The target is toxin CcdB from an unclassified Sphingomonas.

Target sequence: MAQFDVFRLSDSSLVLDCQSDLINAYETRFVVPLIVAEADAVIIPRLHPRFRIEETDVVMVTQFAGTISRRELMTRIGSLEHERLRIISAIDVLTGSG

Starting binder: SEEERRVALAREAAQQLINILRRFARQIARQLGAPEELREFERAARRIRRLVEESDDVDELRQLRDELIAEYAEFKARAARN

Backbone model:
């Protein structure tokens, strides 16, 4: 598994694996939910980037980042590595780094 | 209709958030030894899920999402005190 892989969990939830490749030894992963995009929802554009996954528009809901056991990350459905600058920018908003 | 589509997307988004926050709550409770706090959050989440399933109003669905977020924040605060 690599940073910015997208996983479908057993309850069909989508999560973005944001854990650095430099710290892969831990039993937990730092993930951010990808939630279906609502029309006309009030969002903070830099904090909540939109992506397209399997024909569905989703929003990275960065303020709901959390940890789960790496054992739950069994079904990789793709990668958002090509979007890393937008993802890092969203996390920076959350942490006050940029 | 456009309103029916907005309602469907709002309901789906709320359901997805319920699913993932319950999963995060279970992980937190396992790591911090907070089974009672988890049971309280799960009870609130089940109540909110039923209301989400019954609602056809976008504003109500978004309010239910905000209630879930508040319950989750309270759960995290209580679990952290263990």

Every structure and every effect on binding described here was predicted by computer, not measured.

The first step was I20L, in the binder's first helix, where isoleucine rested against V15 and P33 of the target. The result was a predicted gain, and this design became the template. Leucine kept P33 and traded V15 for S13, so its different branching may have fitted this mostly nonpolar patch better.

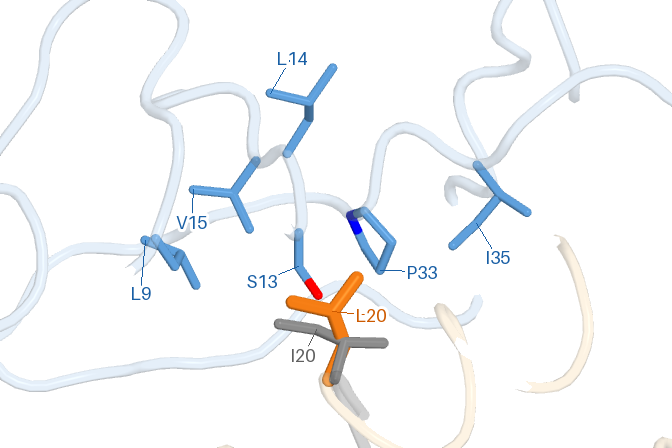
I20L near target S13, V15 and P33, with the old side chain in gray, the new one in orange and target residues in blue. These views use one predicted model apiece and draw its polar contacts as dashes; the text goes by what most predictions agree on, which may be fewer bonds.

Step 2 paired E12T with F24I on the same helix. E12 lay against target V36, while F24 spread across target V31, P33, G66 and I68. Predicted binding improved, and both mutations joined the template. T12 still met V36, I24 kept only G66, and binder R62 picked up a salt bridge to target D40. The broad aromatic contact was evidently dispensable, though neither mutation can be credited separately.

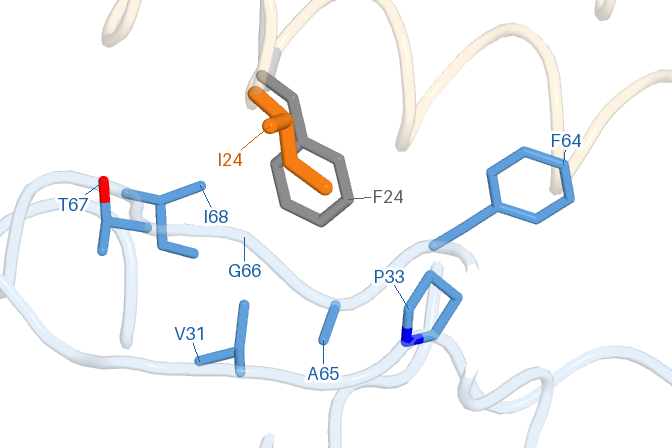
F24I with target V31, P33, G66 and I68.

Next came N19G, removing a side chain that leaned on target D11. It brought a predicted loss and was dropped. Glycine hardly reached D11, although nearby binder residues added contacts with target V15, I35 and E72. The weakened contact, or glycine's tendency to loosen a helix, may have been the cost.

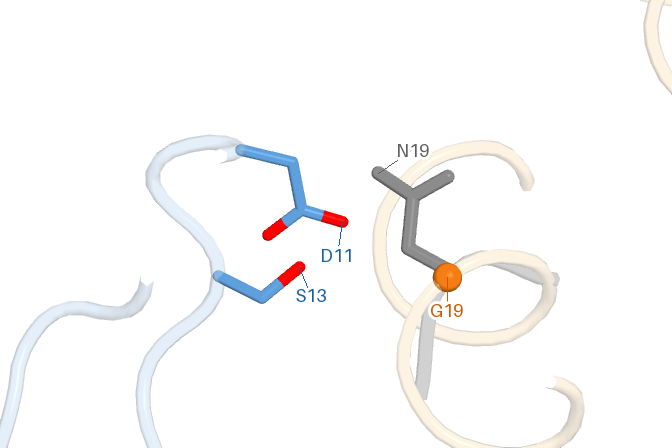
N19G beside target D11 and S13.

Step 4, E54R, reversed a charge on the binder's second helix, where glutamate had no lasting contact with the target. The prediction hardly moved, and the template stood. Arginine made no steady contact either, which probably explains the indifference.

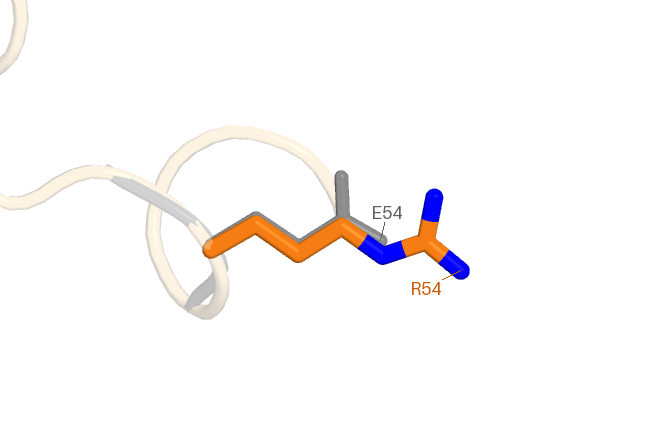
E54R, with no target residue close enough to draw.

Step 5 combined L20V, R23A and L61A. L20 touched target S13 and P33, and L61, in the third helix, had no steady partner. R23 lay against target L9, hydrogen-bonded to S10 and formed salt bridges with D11 and E72.

Together they produced a predicted gain and entered the template. V20 sat against target V15 and P33, A23 only brushed the surface, and A61 stayed out of contact. Elsewhere, binder L17 reached target P33, I24 reached I68 and R26 paired with E72, while binder Y72 lost target F64. Smaller side chains may have let the helix settle differently, making up for the polar bonds of R23.

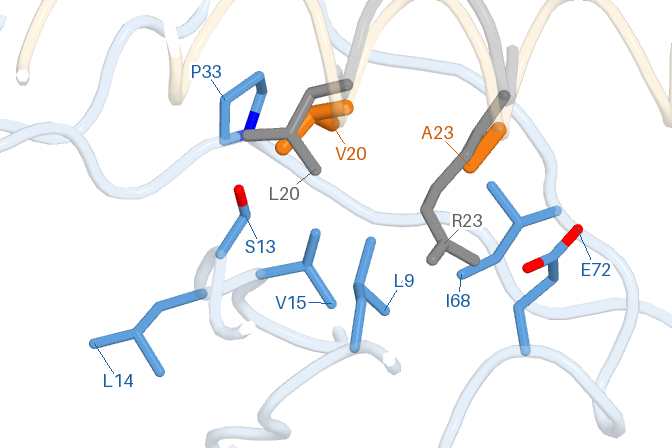
L20V and R23A near target L9, V15, P33 and E72.

In step 6, the mutations were L17H, R30N and R62M. L17 lay against target P33 and F64, R30 grazed target S69, and R62, on the third helix, paired with target E38. A large predicted loss ruled the set out. The variant could not be placed on the target with confidence. A more polar ring on a hydrophobic patch and a missing salt bridge were both plausible causes.

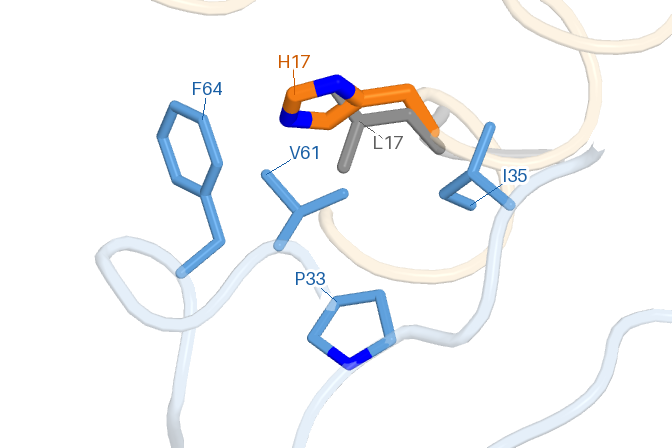
L17H, overlaid on the earlier pose, with target P33, I35 and F64.

Step 7 revisited N19G, now with R30K. N19 still rested on target D11, and R30 skimmed S69. Predicted binding was essentially unchanged, so neither was adopted. G19 brushed target L9, D11 and S13, K30 had no steady partner, and binder Q16 gained target I35. The contacts do not explain why glycine was tolerated here, and both the template and the accompanying mutation differed from step 3.

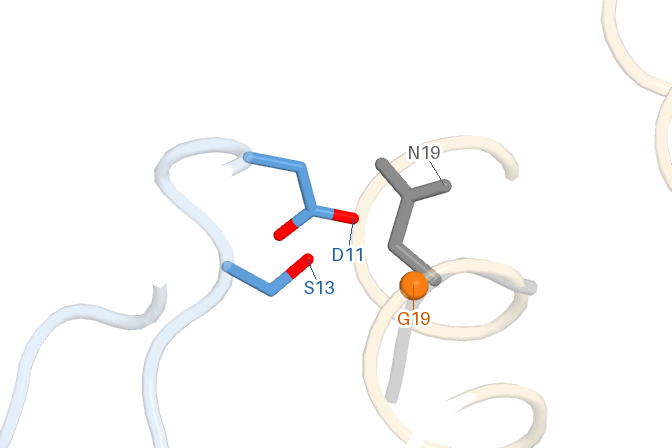
N19G near target D11 and S13.

R6E, step 8, flipped the charge of a residue near the start of the first helix that formed a salt bridge with target D40. There was no clear predicted gain or loss, and the template kept R6. Glutamate found no partner, suggesting that the bridge was worth little, as is common for ion pairs exposed to water.

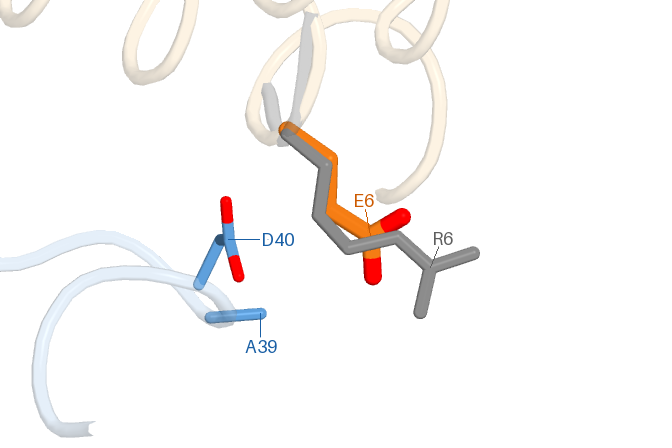
R6E with target A39 and D40.

Step 9 brought together V20Q, R30V and R62A. V20 nestled against target V15 and P33, R30 was at the fringe by S69, and R62 bridged to E38. The predicted loss was large, and all were discarded. No reliable binding arrangement emerged. Glutamine may have put an unsatisfied amide on a nonpolar surface, but the R62 bridge was removed too, so the blame could not be assigned.

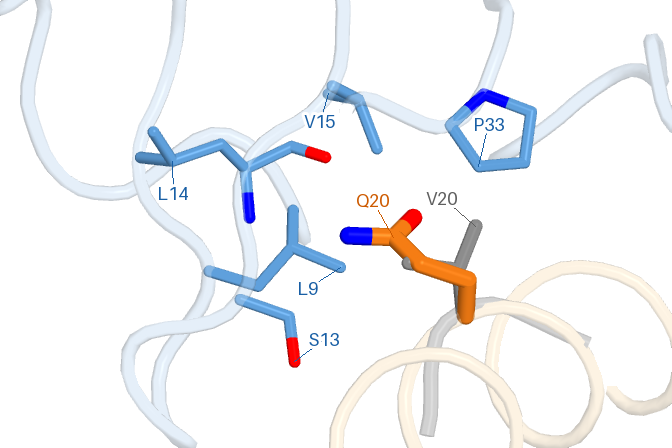
V20Q, overlaid on the earlier pose, near target V15 and P33.

Step 10 introduced two tyrosines, L17Y and A23Y. L17 covered target P33 and F64, while A23 lightly touched target L9, I68 and E72. Predicted binding fell sharply, and the template stayed. Y17 met target I35, V61 and F64 but lost P33, and Y23 pressed against L9 and E72. Either ring, or both, may have been too bulky for the helix to sit well.

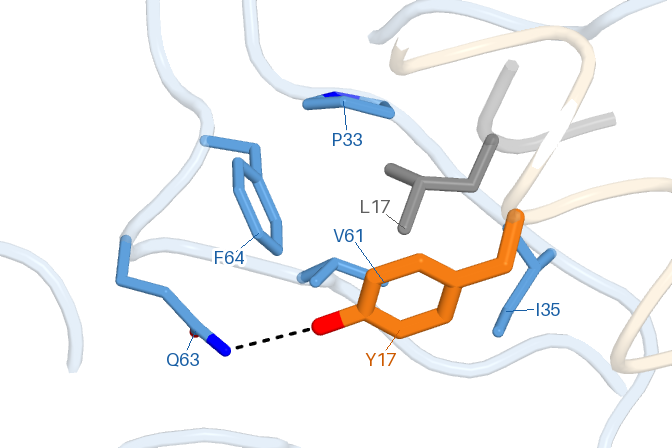
L17Y among target P33, I35, V61 and F64.

Q16E and Q27N, both in the first helix, made up step 11. Q16 rested on target V36 and hydrogen-bonded to its backbone, and Q27 lay along target T28, T67 and I68. The pair came out about level in predicted binding and was not carried forward. E16 preserved the V36 interactions and added a backbone hydrogen bond with target S13. N27 lost T28 but hydrogen-bonded to T67, and binder R30 paired with target E27. New polar bonds may have done little more than replace those made with water.

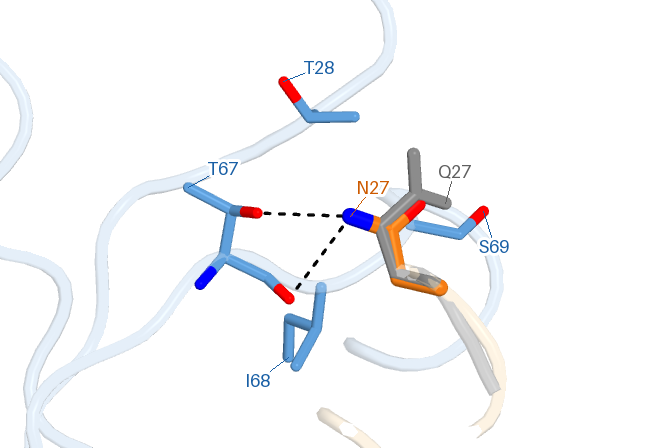
Q27N with target T28, T67 and I68.

Step 12 was R30Y, where arginine only just reached target S69. It was neutral in the prediction and left the template as it was. Tyrosine made no steady contact, consistent with a position too peripheral to matter much.

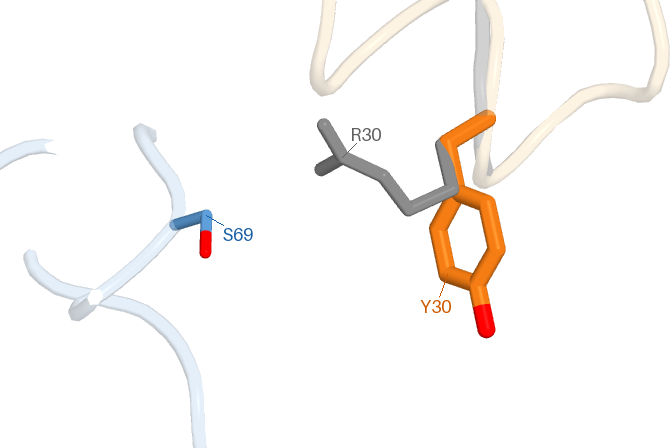
R30Y near target S69.

Step 13, Q16F, replaced the glutamine bonded to the backbone of target V36. This lone mutation caused a large predicted loss and was rejected. The complex no longer had a trustworthy modelled arrangement. Phenylalanine cannot supply that side-chain hydrogen bond, and its ring may also have crowded the site.

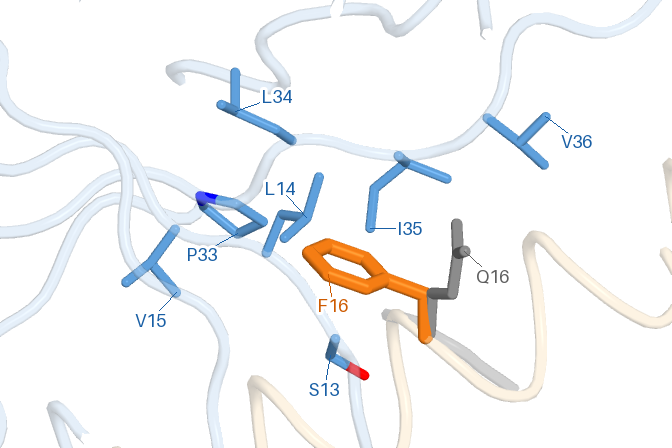
Q16F, overlaid on the earlier pose, with target L34, I35 and V36.

Step 14 grouped R6I, Q16L and R30N, at positions facing target D40, V36 and S69 respectively. The outcome was a steep predicted loss, with no change of template. Again the binder's placement was uncertain. Since earlier mutations at 6 and 30 had been tolerated, Q16L was the main suspect. Leucine is close to glutamine in size, which pointed toward lost hydrogen bonding more than bulk.

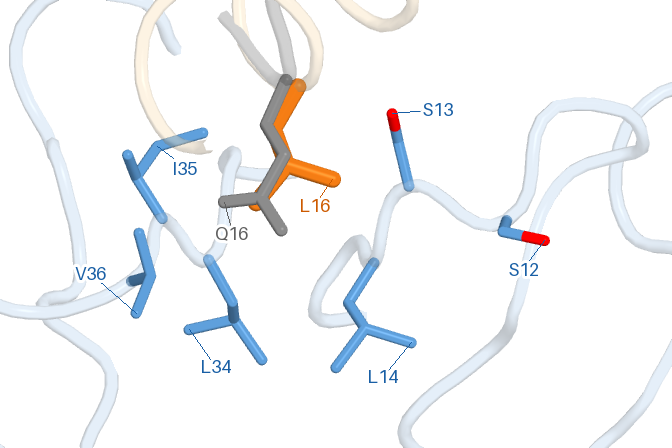
Q16L, overlaid on the earlier pose, with target L34, I35 and V36.

Step 15 changed the third helix with R62A and I69W. R62 paired with target E38, and I69 touched target F64. The combination was set aside after a large predicted loss. W69 still met F64, but A62 had no partner and binder A13 lost its contact with E38. The missing arginine may have freed that target loop, or tryptophan may have nudged the binder out of position.

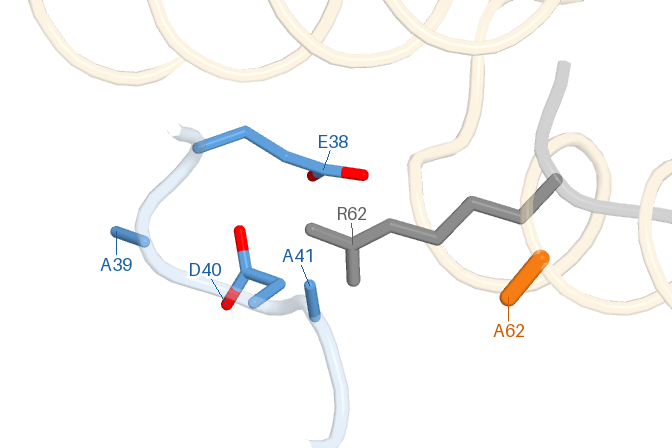
R62A near target E38 and D40.

In step 16, L9Y and L21V altered first-helix leucines that touched target V36 and F64, respectively. A predicted loss followed, and both leucines stayed. Y9 remained on V36, whereas V21 scarcely reached F64. Thinner hydrophobic contact at F64 was a likely reason, though the tyrosine could have contributed.

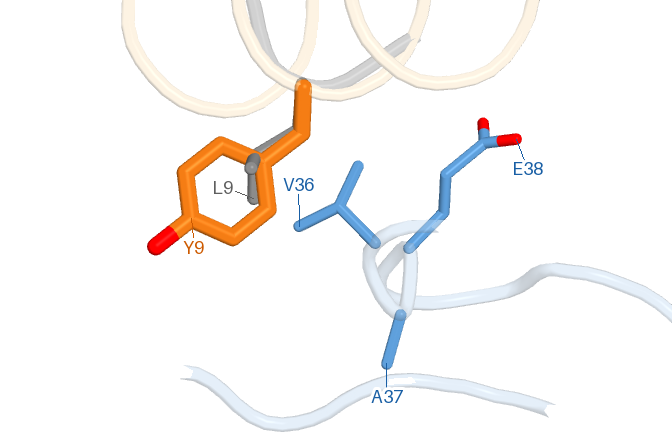
L9Y with target V36, A37 and E38.

Step 17 was A10E, at a first-helix alanine just within reach of target E38. Predicted binding weakened, so alanine was retained. Binder Q16 gained target I35, but the new glutamate sat close to E38, and the two negative charges probably repelled each other.

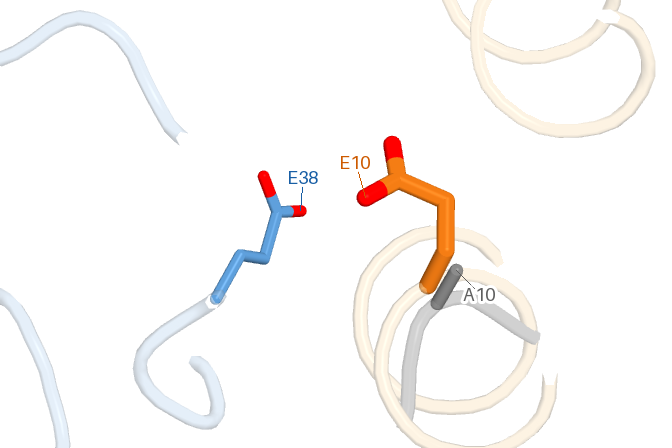
A10E beside target E38.

Step 18, L9A, trimmed the binder leucine resting on target V36. The prediction showed no real difference, and the template was kept. Alanine only grazed target V36, A37 and E38, while binder Q16 gained I35. The leucine's contact was apparently modest or easily compensated.

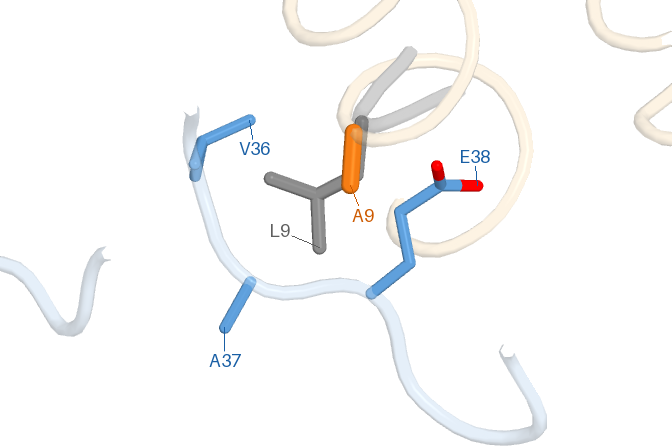
L9A with target V36, A37 and E38.

The best design was the template from step 5, carrying E12T, I20V, R23A, F24I and L61A relative to the start. It showed a large predicted gain overall, with a confidently modelled interface.

Final binder: SEEERRVALARTAAQQLINVLRAIARQIARQLGAPEELREFERAARRIRRLVEESDDVDEARQLRDELIAEYAEFKARAARN

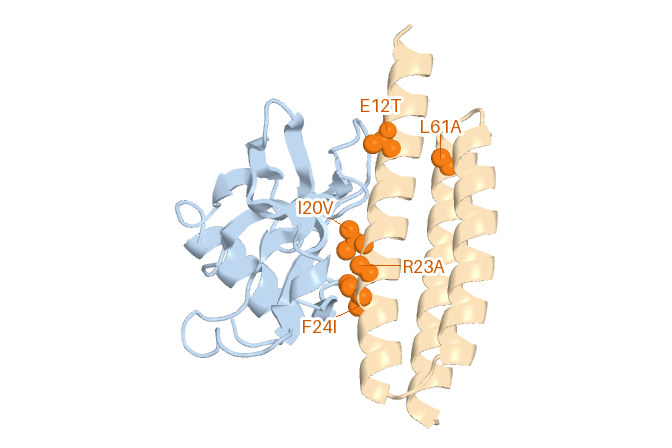
The final complex, with the target in pale blue, the binder in pale orange and side chains that differ from the start as orange spheres.

For this target, the predictions favor a helix presenting modest aliphatic side chains. Binder L17, V20, L21 and I24 cover the surface formed by target V15, P33, F64, G66 and I68, supported by binder I69 on F64. Binder position 16 appears to need a polar side chain, such as glutamine or glutamate, that can hydrogen-bond to the backbone of target V36.

The predictions also favor keeping binder R62 opposite target E38, although it was never changed alone, and a small residue at 23, with R26 pairing with target E72. Binder positions 6, 9, 30 and 54 look more forgiving. Best avoided are nonpolar residues at binder position 16, negative charge at 10 and, on evidence from combined mutations, polar or bulky residues at 17 and 20 or a shorter one at 21.